Client: The target is a bacterial thioredoxin-like fold domain-containing protein, and the site is a patch of loops flanked by helices.

Target: MAATRKIEVFSAGCAVCEDTIALINKIACPSCEVEILDMHKPEVSKKAKRYGIRSVPAVVVDGKLADCCAGRGPDEAALRAAGLGRPL

Starting minibinder, 93 residues: SPKAEVIIPPLSFKRIYAIVREVAREEFGLRPSKRSRGLSFVILDIGKDGLLSKFLFYTELEDKKGRRRIVRVVVRRREDGSRLIDIELLPPN

This is the structural model for those sequences.
């Protein structure tokens, strides 16, 4: 099985969340497995709490919270630094 | 600051935002901004039980003279499962 980078995007469905998802889908490579997680579902909000997520959008790359989005719009450079778009 | 409150059933963010825009139009005389989709990110309050209890966002609208205005929105989960939307028109800069 080919190696994959697991990318979890925590979203409340807001415009900035949609922009972040669009950017991630634009720069993701075939090694990226992207999952969109809806904060209105209890299992998702519980997971967000475990990561210390206090705002959305928030992006977790292979279990580590990326420094892309902290209360502002998506930051492509930060996402790429976290590994998005880099083939495994 | 001018304020409004609305109680709704659980709804998606898109539908909540549509309600906020309509209330802001009716109560504050505001229009959607042509220059921006709004300055919006969602700040969360997740309770000790891990359930989402509140979220807060800001959105940018225009008054009838085209001046930029900011609306602060807080959506809270009520004990009966409904949502309380607090809508506040912030002072101009």
């Amino acid at each position: 099985m080919a190696a994959t980078r697991k990318i979890e995007v925590f979203s409340a469905g807001c415009a900035v969340c949609e922009d972040t998802i669009a950017l991630i889908n634009k720069i993701a490579c075939p090694s990226c497995e992207v999952e969109i997680l809806d904060m209105h579902k209890p299992e998702v909000s519980k997971k967000a709490k475990r990561y210390g997520i206090r705002s959305v959008p928030a992006v977790v790359v292979d279990g580590k919270l990326a420094d892309c989005c902290a209360g502002r719009g998506p930051d492509e450079a930060a996402l790429r630094a976290a590994g998005l778009g880099r083939p495994l | 600051s001018p304020k409004a409150e609305v109680i709704i059933p659980p709804l998606s963010f898109k539908r909540i935002y549509a309600i906020v825009r309509e209330v802001a139009r009716e109560e504050f005389g505001l229009r959607p901004s042509k220059r921006s989709r709004g300055l919006s990110f969602v700040i969360l309050d997740i309770g000790k039980d891990g359930l989402l209890s509140k979220f807060l966002f800001y959105t940018e609208l225009e008054d009838k003279k085209g001046r930029r205005r900011i609306v602060r929105v807080v959506v809270r989960r009520r004990e009966d499962g409904s949502r309380l939307i607090d809508i506040e028109l912030l002072p101009p800069n």

How should I read the results?

Consultant: Every structure and outcome reflects a computed view of the interface, not a laboratory measurement. Each round is compared with the parent sequence, the best design so far.

Client: Binder loop residue L52 grazes target M39, H40 and S45. Does L52->I weaken binding?

Consultant: Yes, it is predicted to be weaker. No reliable pose emerges, so the contacts offer no explanation.

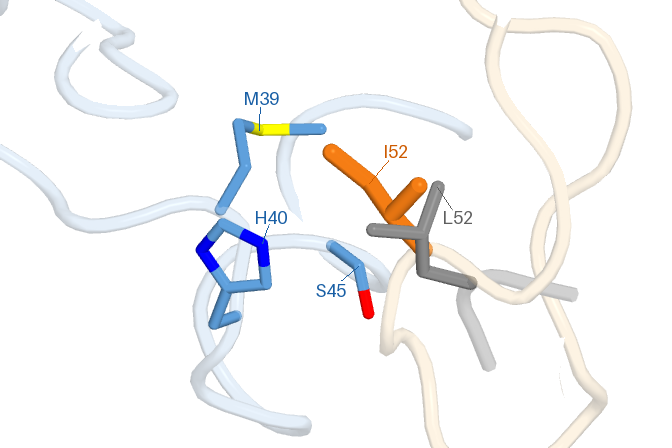
L52->I laid onto the parent's pose near target M39, H40 and S45, with the old side chain gray, the new orange and target residues blue. Here and below, any dashes link polar atoms that lie close in one sampled model; a bond that most other predictions lack is treated as absent in the text.

Client: Binder loop residue G50 hydrogen-bonds through its backbone to target S45 and K46. Does G50->P bind more tightly or more loosely?

Consultant: More loosely, in the prediction, with no dependable pose. Proline lacks an amide hydrogen and restricts the backbone, which may disrupt those bonds.

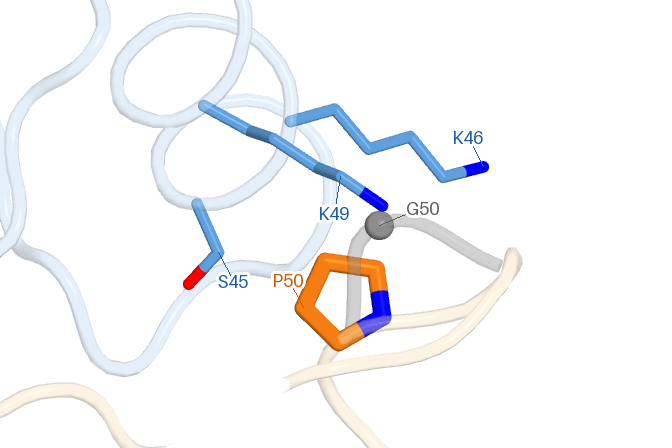
G50->P near target S45, K46 and K49.

Client: Binder loop residue L39 has no lasting target contact. Which way does affinity move with L39->P?

Consultant: Predicted affinity rises sharply, and the substitution is kept. P39 only brushes target V16, while binder L44 gains packing against target M39. Proline may hold the loop in a shape suited to binding.

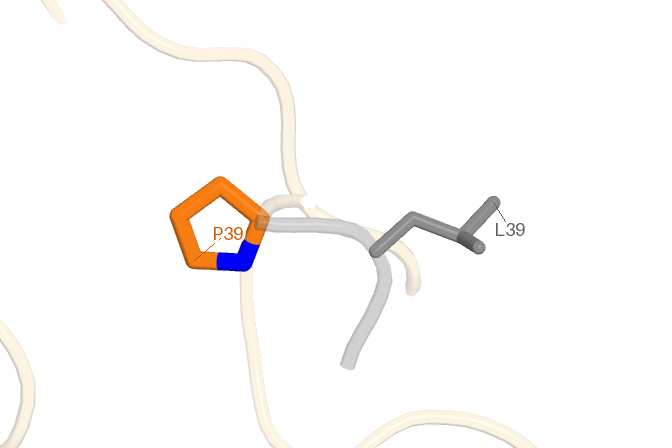
L39->P, with no target residue close enough to draw.

Client: Binder loop residue F41 rests on target G71. Binder L44, in strand 2, touches target M39, R54, S55 and V56, pairing backbones with R54. Would F41->T with L44->Y strengthen the grip?

Consultant: No, modelled binding stays roughly level, so the parent sequence stands. T41 touches target V16 and G71, while Y44 keeps the pairing and hydrogen-bonds to target H40. Binder I46 loses packing on target S45, so gains and losses may cancel.

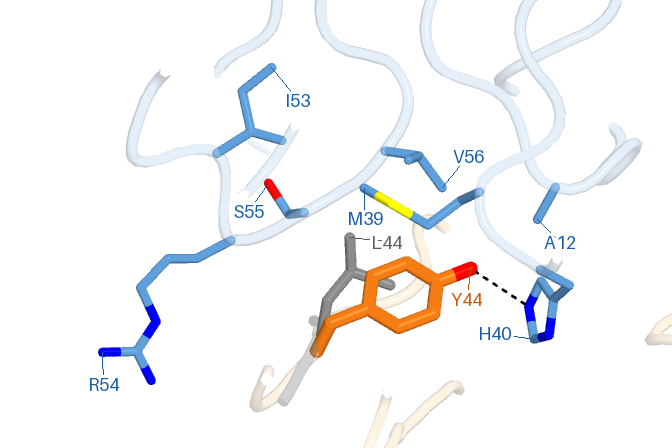
L44->Y near target M39, H40, R54 and V56.

Client: Binder P39 brushes target V16, and L44 pairs with target R54. Do P39->V and L44->P make a weaker binder?

Consultant: Yes, far weaker by prediction, without a credible pose. Proline probably breaks the strand pairing, though losing the stiffness of P39 could also contribute.

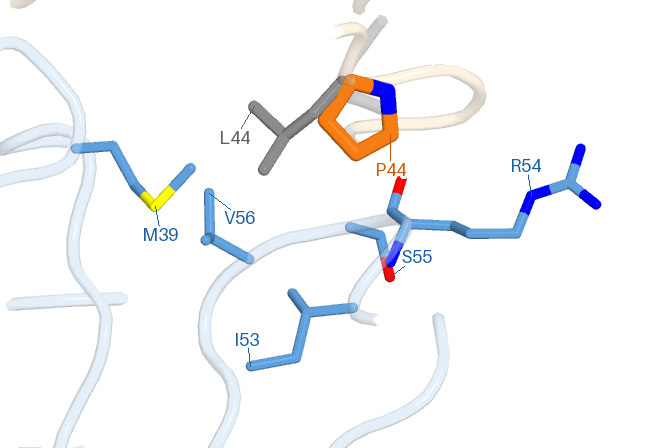
L44->P laid onto the parent's pose near target M39, R54 and V56.

Client: Binder loop residue S12 makes no consistent target contact. Is binding tighter or looser with S12->D?

Consultant: It is expected to be much looser. D12 makes no consistent contact either, so the contacts leave this unexplained.

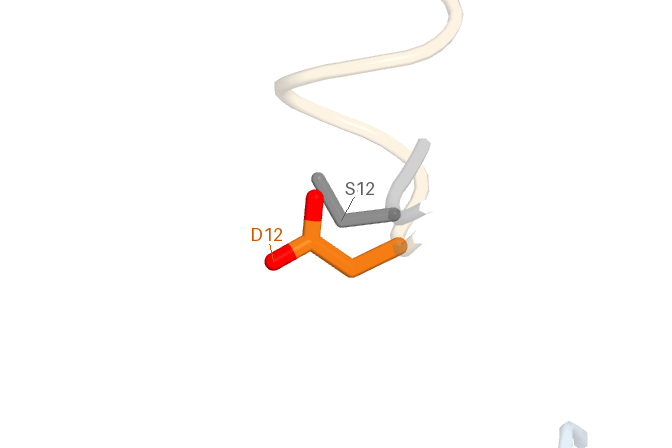
S12->D, with no target residue within drawing range.

Client: Binder F41 rests on target G71, and L52 grazes target M39, H40 and S45. Where does affinity go with F41->E and L52->I?

Consultant: Upward, as computed, and both carry forward. E41 hydrogen-bonds to target S55 and still touches G71, while I52 packs against target M39 and S45. Binder K14 gains a salt bridge to target E18. Since L52->I alone hurts an earlier parent, glutamate's polar bond is the likelier cause, but it is not tested separately.

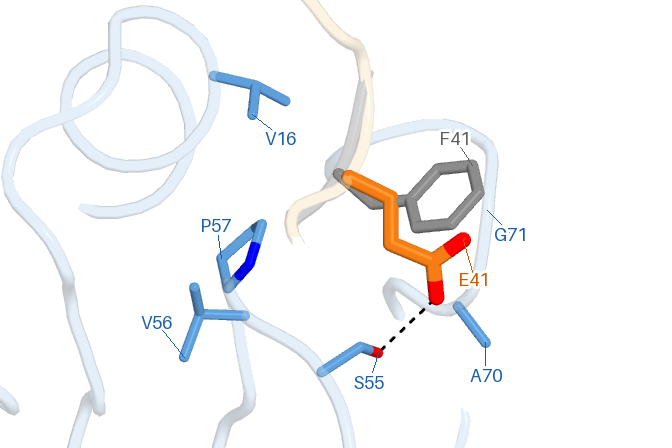
F41->E near target S55, V56 and G71.

Client: Binder loop residue K48 lightly touches target K49. Would K48->E strengthen the grip?

Consultant: No, it greatly weakens the predicted grip. Despite their opposite charges, E48 hardly meets target K49. Binder E41 loses target S55 and binder I46 loses target S45, suggesting an indirect effect.

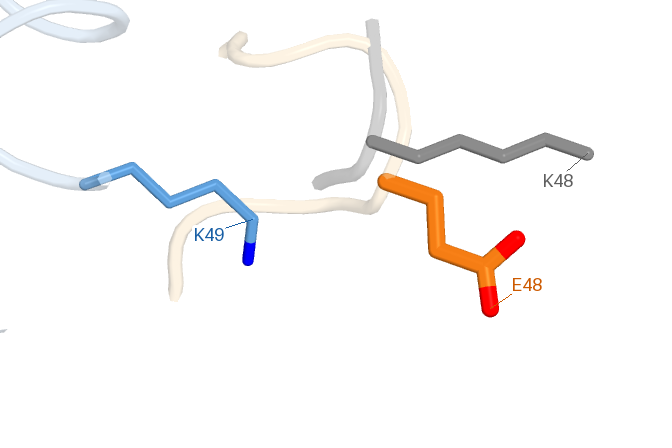
K48->E beside target K49.

Client: Binder I46, in strand 2, lies against target S45, A48 and K49, with a backbone hydrogen bond to K49. Does I46->S, together with K48->E beside that same lysine, weaken binding?

Consultant: No, predicted binding is about unchanged, and neither is kept. S46 adds a hydrogen bond to target K49, and E48 now skims target K46. Serine seems to offset the cost of E48, perhaps through that bond.

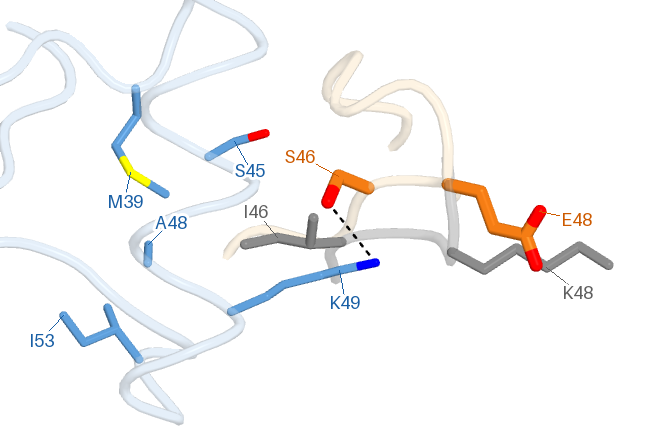
I46->S and K48->E near target S45, A48 and K49.

Client: Binder V75, in strand 4, has no stable target contact. Does V75->A bind more tightly or more loosely?

Consultant: More tightly, by prediction, and it joins the parent sequence. A75 has no stable contact either, but binder S12 and L44 gain packing on target H40 and M39 respectively, while binder I46 loses its backbone bond to target K49. The smaller side chain may let the binder settle differently.

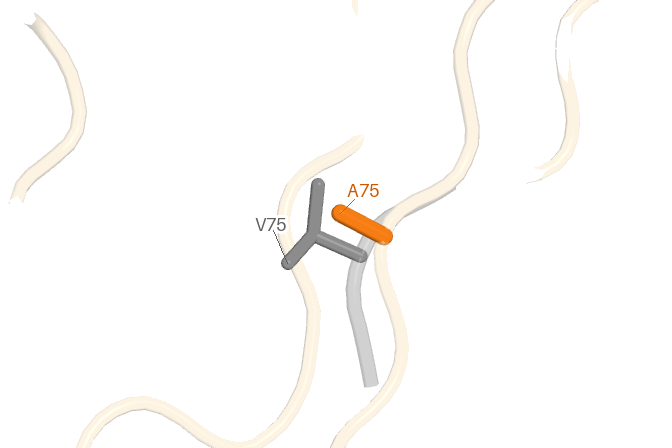
V75->A, with no target residue near enough to show.

Client: Binder E41 hydrogen-bonds to target S55 and touches G71. Which way does affinity move with E41->L?

Consultant: Steeply downward, as modelled. The pose shifts, with binder L41 pairing backbones with target V56, and binder I43 with target R54. Leucine cannot make glutamate's side-chain bond, which may help keep the chains aligned.

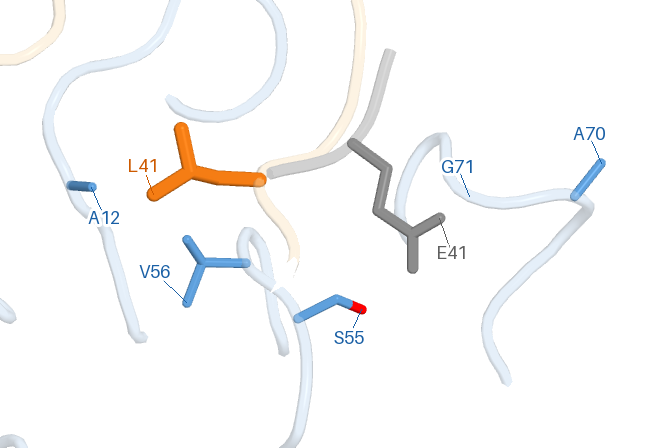
E41->L near target S55, V56 and G71.

Client: Binder loop residue S40 hydrogen-bonds to the backbone of target G71, and binder I46 lies against target S45 and K49. Would S40->F with I46->T strengthen the grip?

Consultant: No, the computed grip is far weaker, with no trustworthy pose. Phenylalanine replaces a bonding hydroxyl with bulk, and threonine offers less nonpolar surface. Either could be responsible.

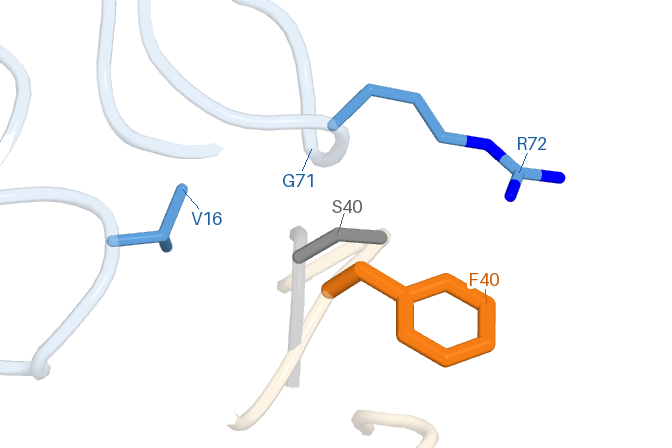
S40->F near target V16, G71 and R72.

Client: Binder F13, in helix 1, packs against target C14, and its backbone bonds to target H40. Does F13->I weaken binding?

Consultant: Yes, predicted binding is much weaker. I13 keeps the backbone bond but packs against H40 instead of C14, and binder S40 loses its bond to target G71. A shorter, branched side chain probably cannot replace the ring.

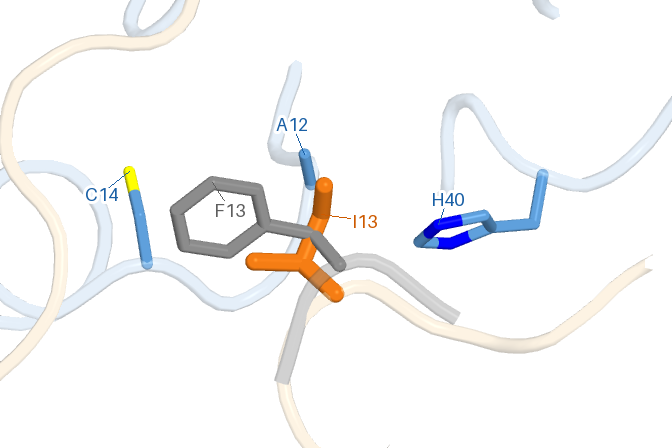
F13->I near target A12, C14 and H40.

Client: Binder L44 sits against target M39 and V56 and pairs with R54. Is binding tighter or looser with L44->Q?

Consultant: Far looser, in the prediction. Q44 retains the pairing but loses the packing, and a new salt bridge from binder D45 to target R54 does not compensate. A polar amide likely suits this hydrophobic patch poorly.

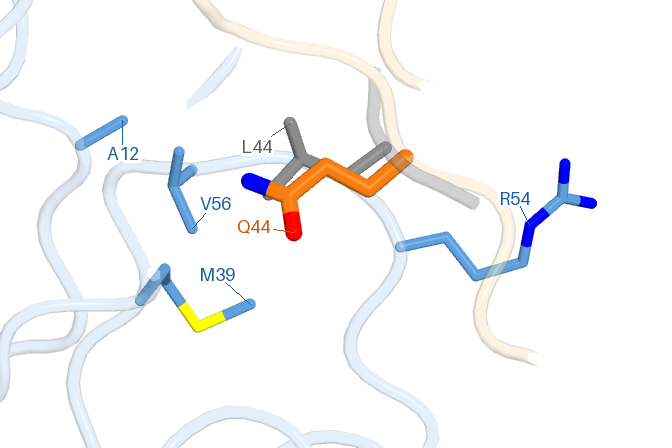
L44->Q near target M39, R54 and V56.

Client: Binder F13 contacts target C14 and H40, and binder loop residue L51 rests on target P42. Where does affinity go with F13->Y and L51->F?

Consultant: Predicted affinity stays about level, and the parent sequence stands. Both new residues keep those contacts, suggesting that similar chemistry is tolerated, though binder K14 loses its salt bridge to target E18.

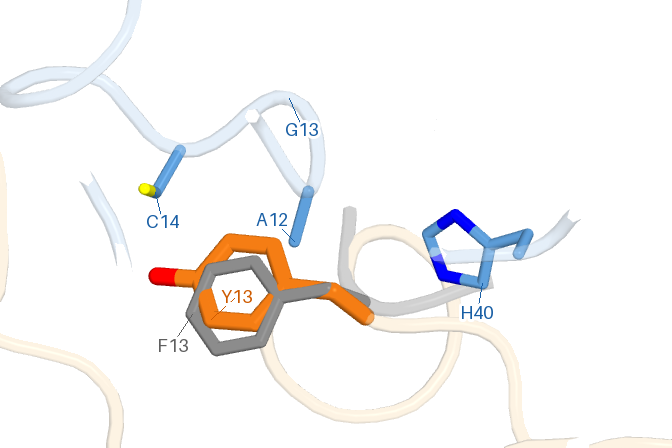
F13->Y near target A12, G13, C14 and H40.

Client: Binder loop residue R37 touches target A15 and forms a salt bridge with D19, while binder L44 contacts target M39, R54 and V56. Would R37->A with L44->Y strengthen the grip?

Consultant: No, it is expected to weaken greatly. A37 loses the bridge and scarcely reaches target A15, while Y44 keeps leucine's contacts and bonds to target H40. Since tyrosine is tolerated alongside T41 earlier, losing arginine is the likelier cause, although no round isolates it.

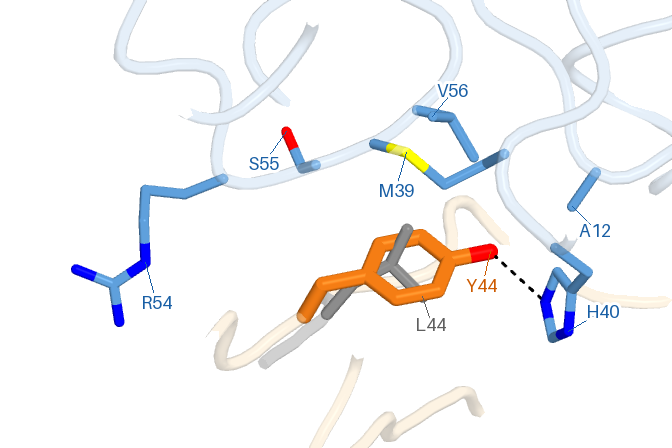
L44->Y near target M39, H40, R54 and V56.

Client: Which design is best overall?

Consultant: The one carrying L39->P, F41->E, L52->I and V75->A. It is predicted to bind far better than the start, with a confidently modelled interface.

Its sequence: SPKAEVIIPPLSFKRIYAIVREVAREEFGLRPSKRSRGPSEVILDIGKDGLISKFLFYTELEDKKGRRRIVRVVARRREDGSRLIDIELLPPN

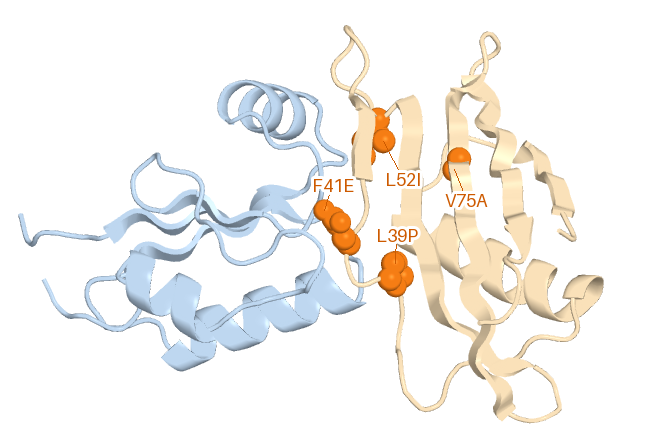
The final complex, with the target pale blue, the binder pale orange and side chains that differ from the start as orange spheres.

Client: What does this target want from a binder?

Consultant: The predictions favor backbone pairing of binder V42 and L44 with target V56 and R54, surrounded by nonpolar packing. That means a largely hydrophobic side chain at binder position 44 against target M39 and V56, an aromatic ring at 13 against target C14, and leucine or possibly phenylalanine at 51 against target P42. Binder I46 adds packing on target S45 and K49, and binder I52 on target M39 and H40.

The favored polar links join binder R37 and K14 to target D19 and E18, binder E41 to target S55, and binder S40 to target G71. Shape appears to matter too, with proline preferred at binder position 39, glycine at 50 and alanine at 75.

In the binder, the predictions argue against proline at 50 and probably 44, glutamine at 44, isoleucine at 13, leucine at 41, aspartate at 12, glutamate at 48 on its own, and probably any loss of the R37 salt bridge.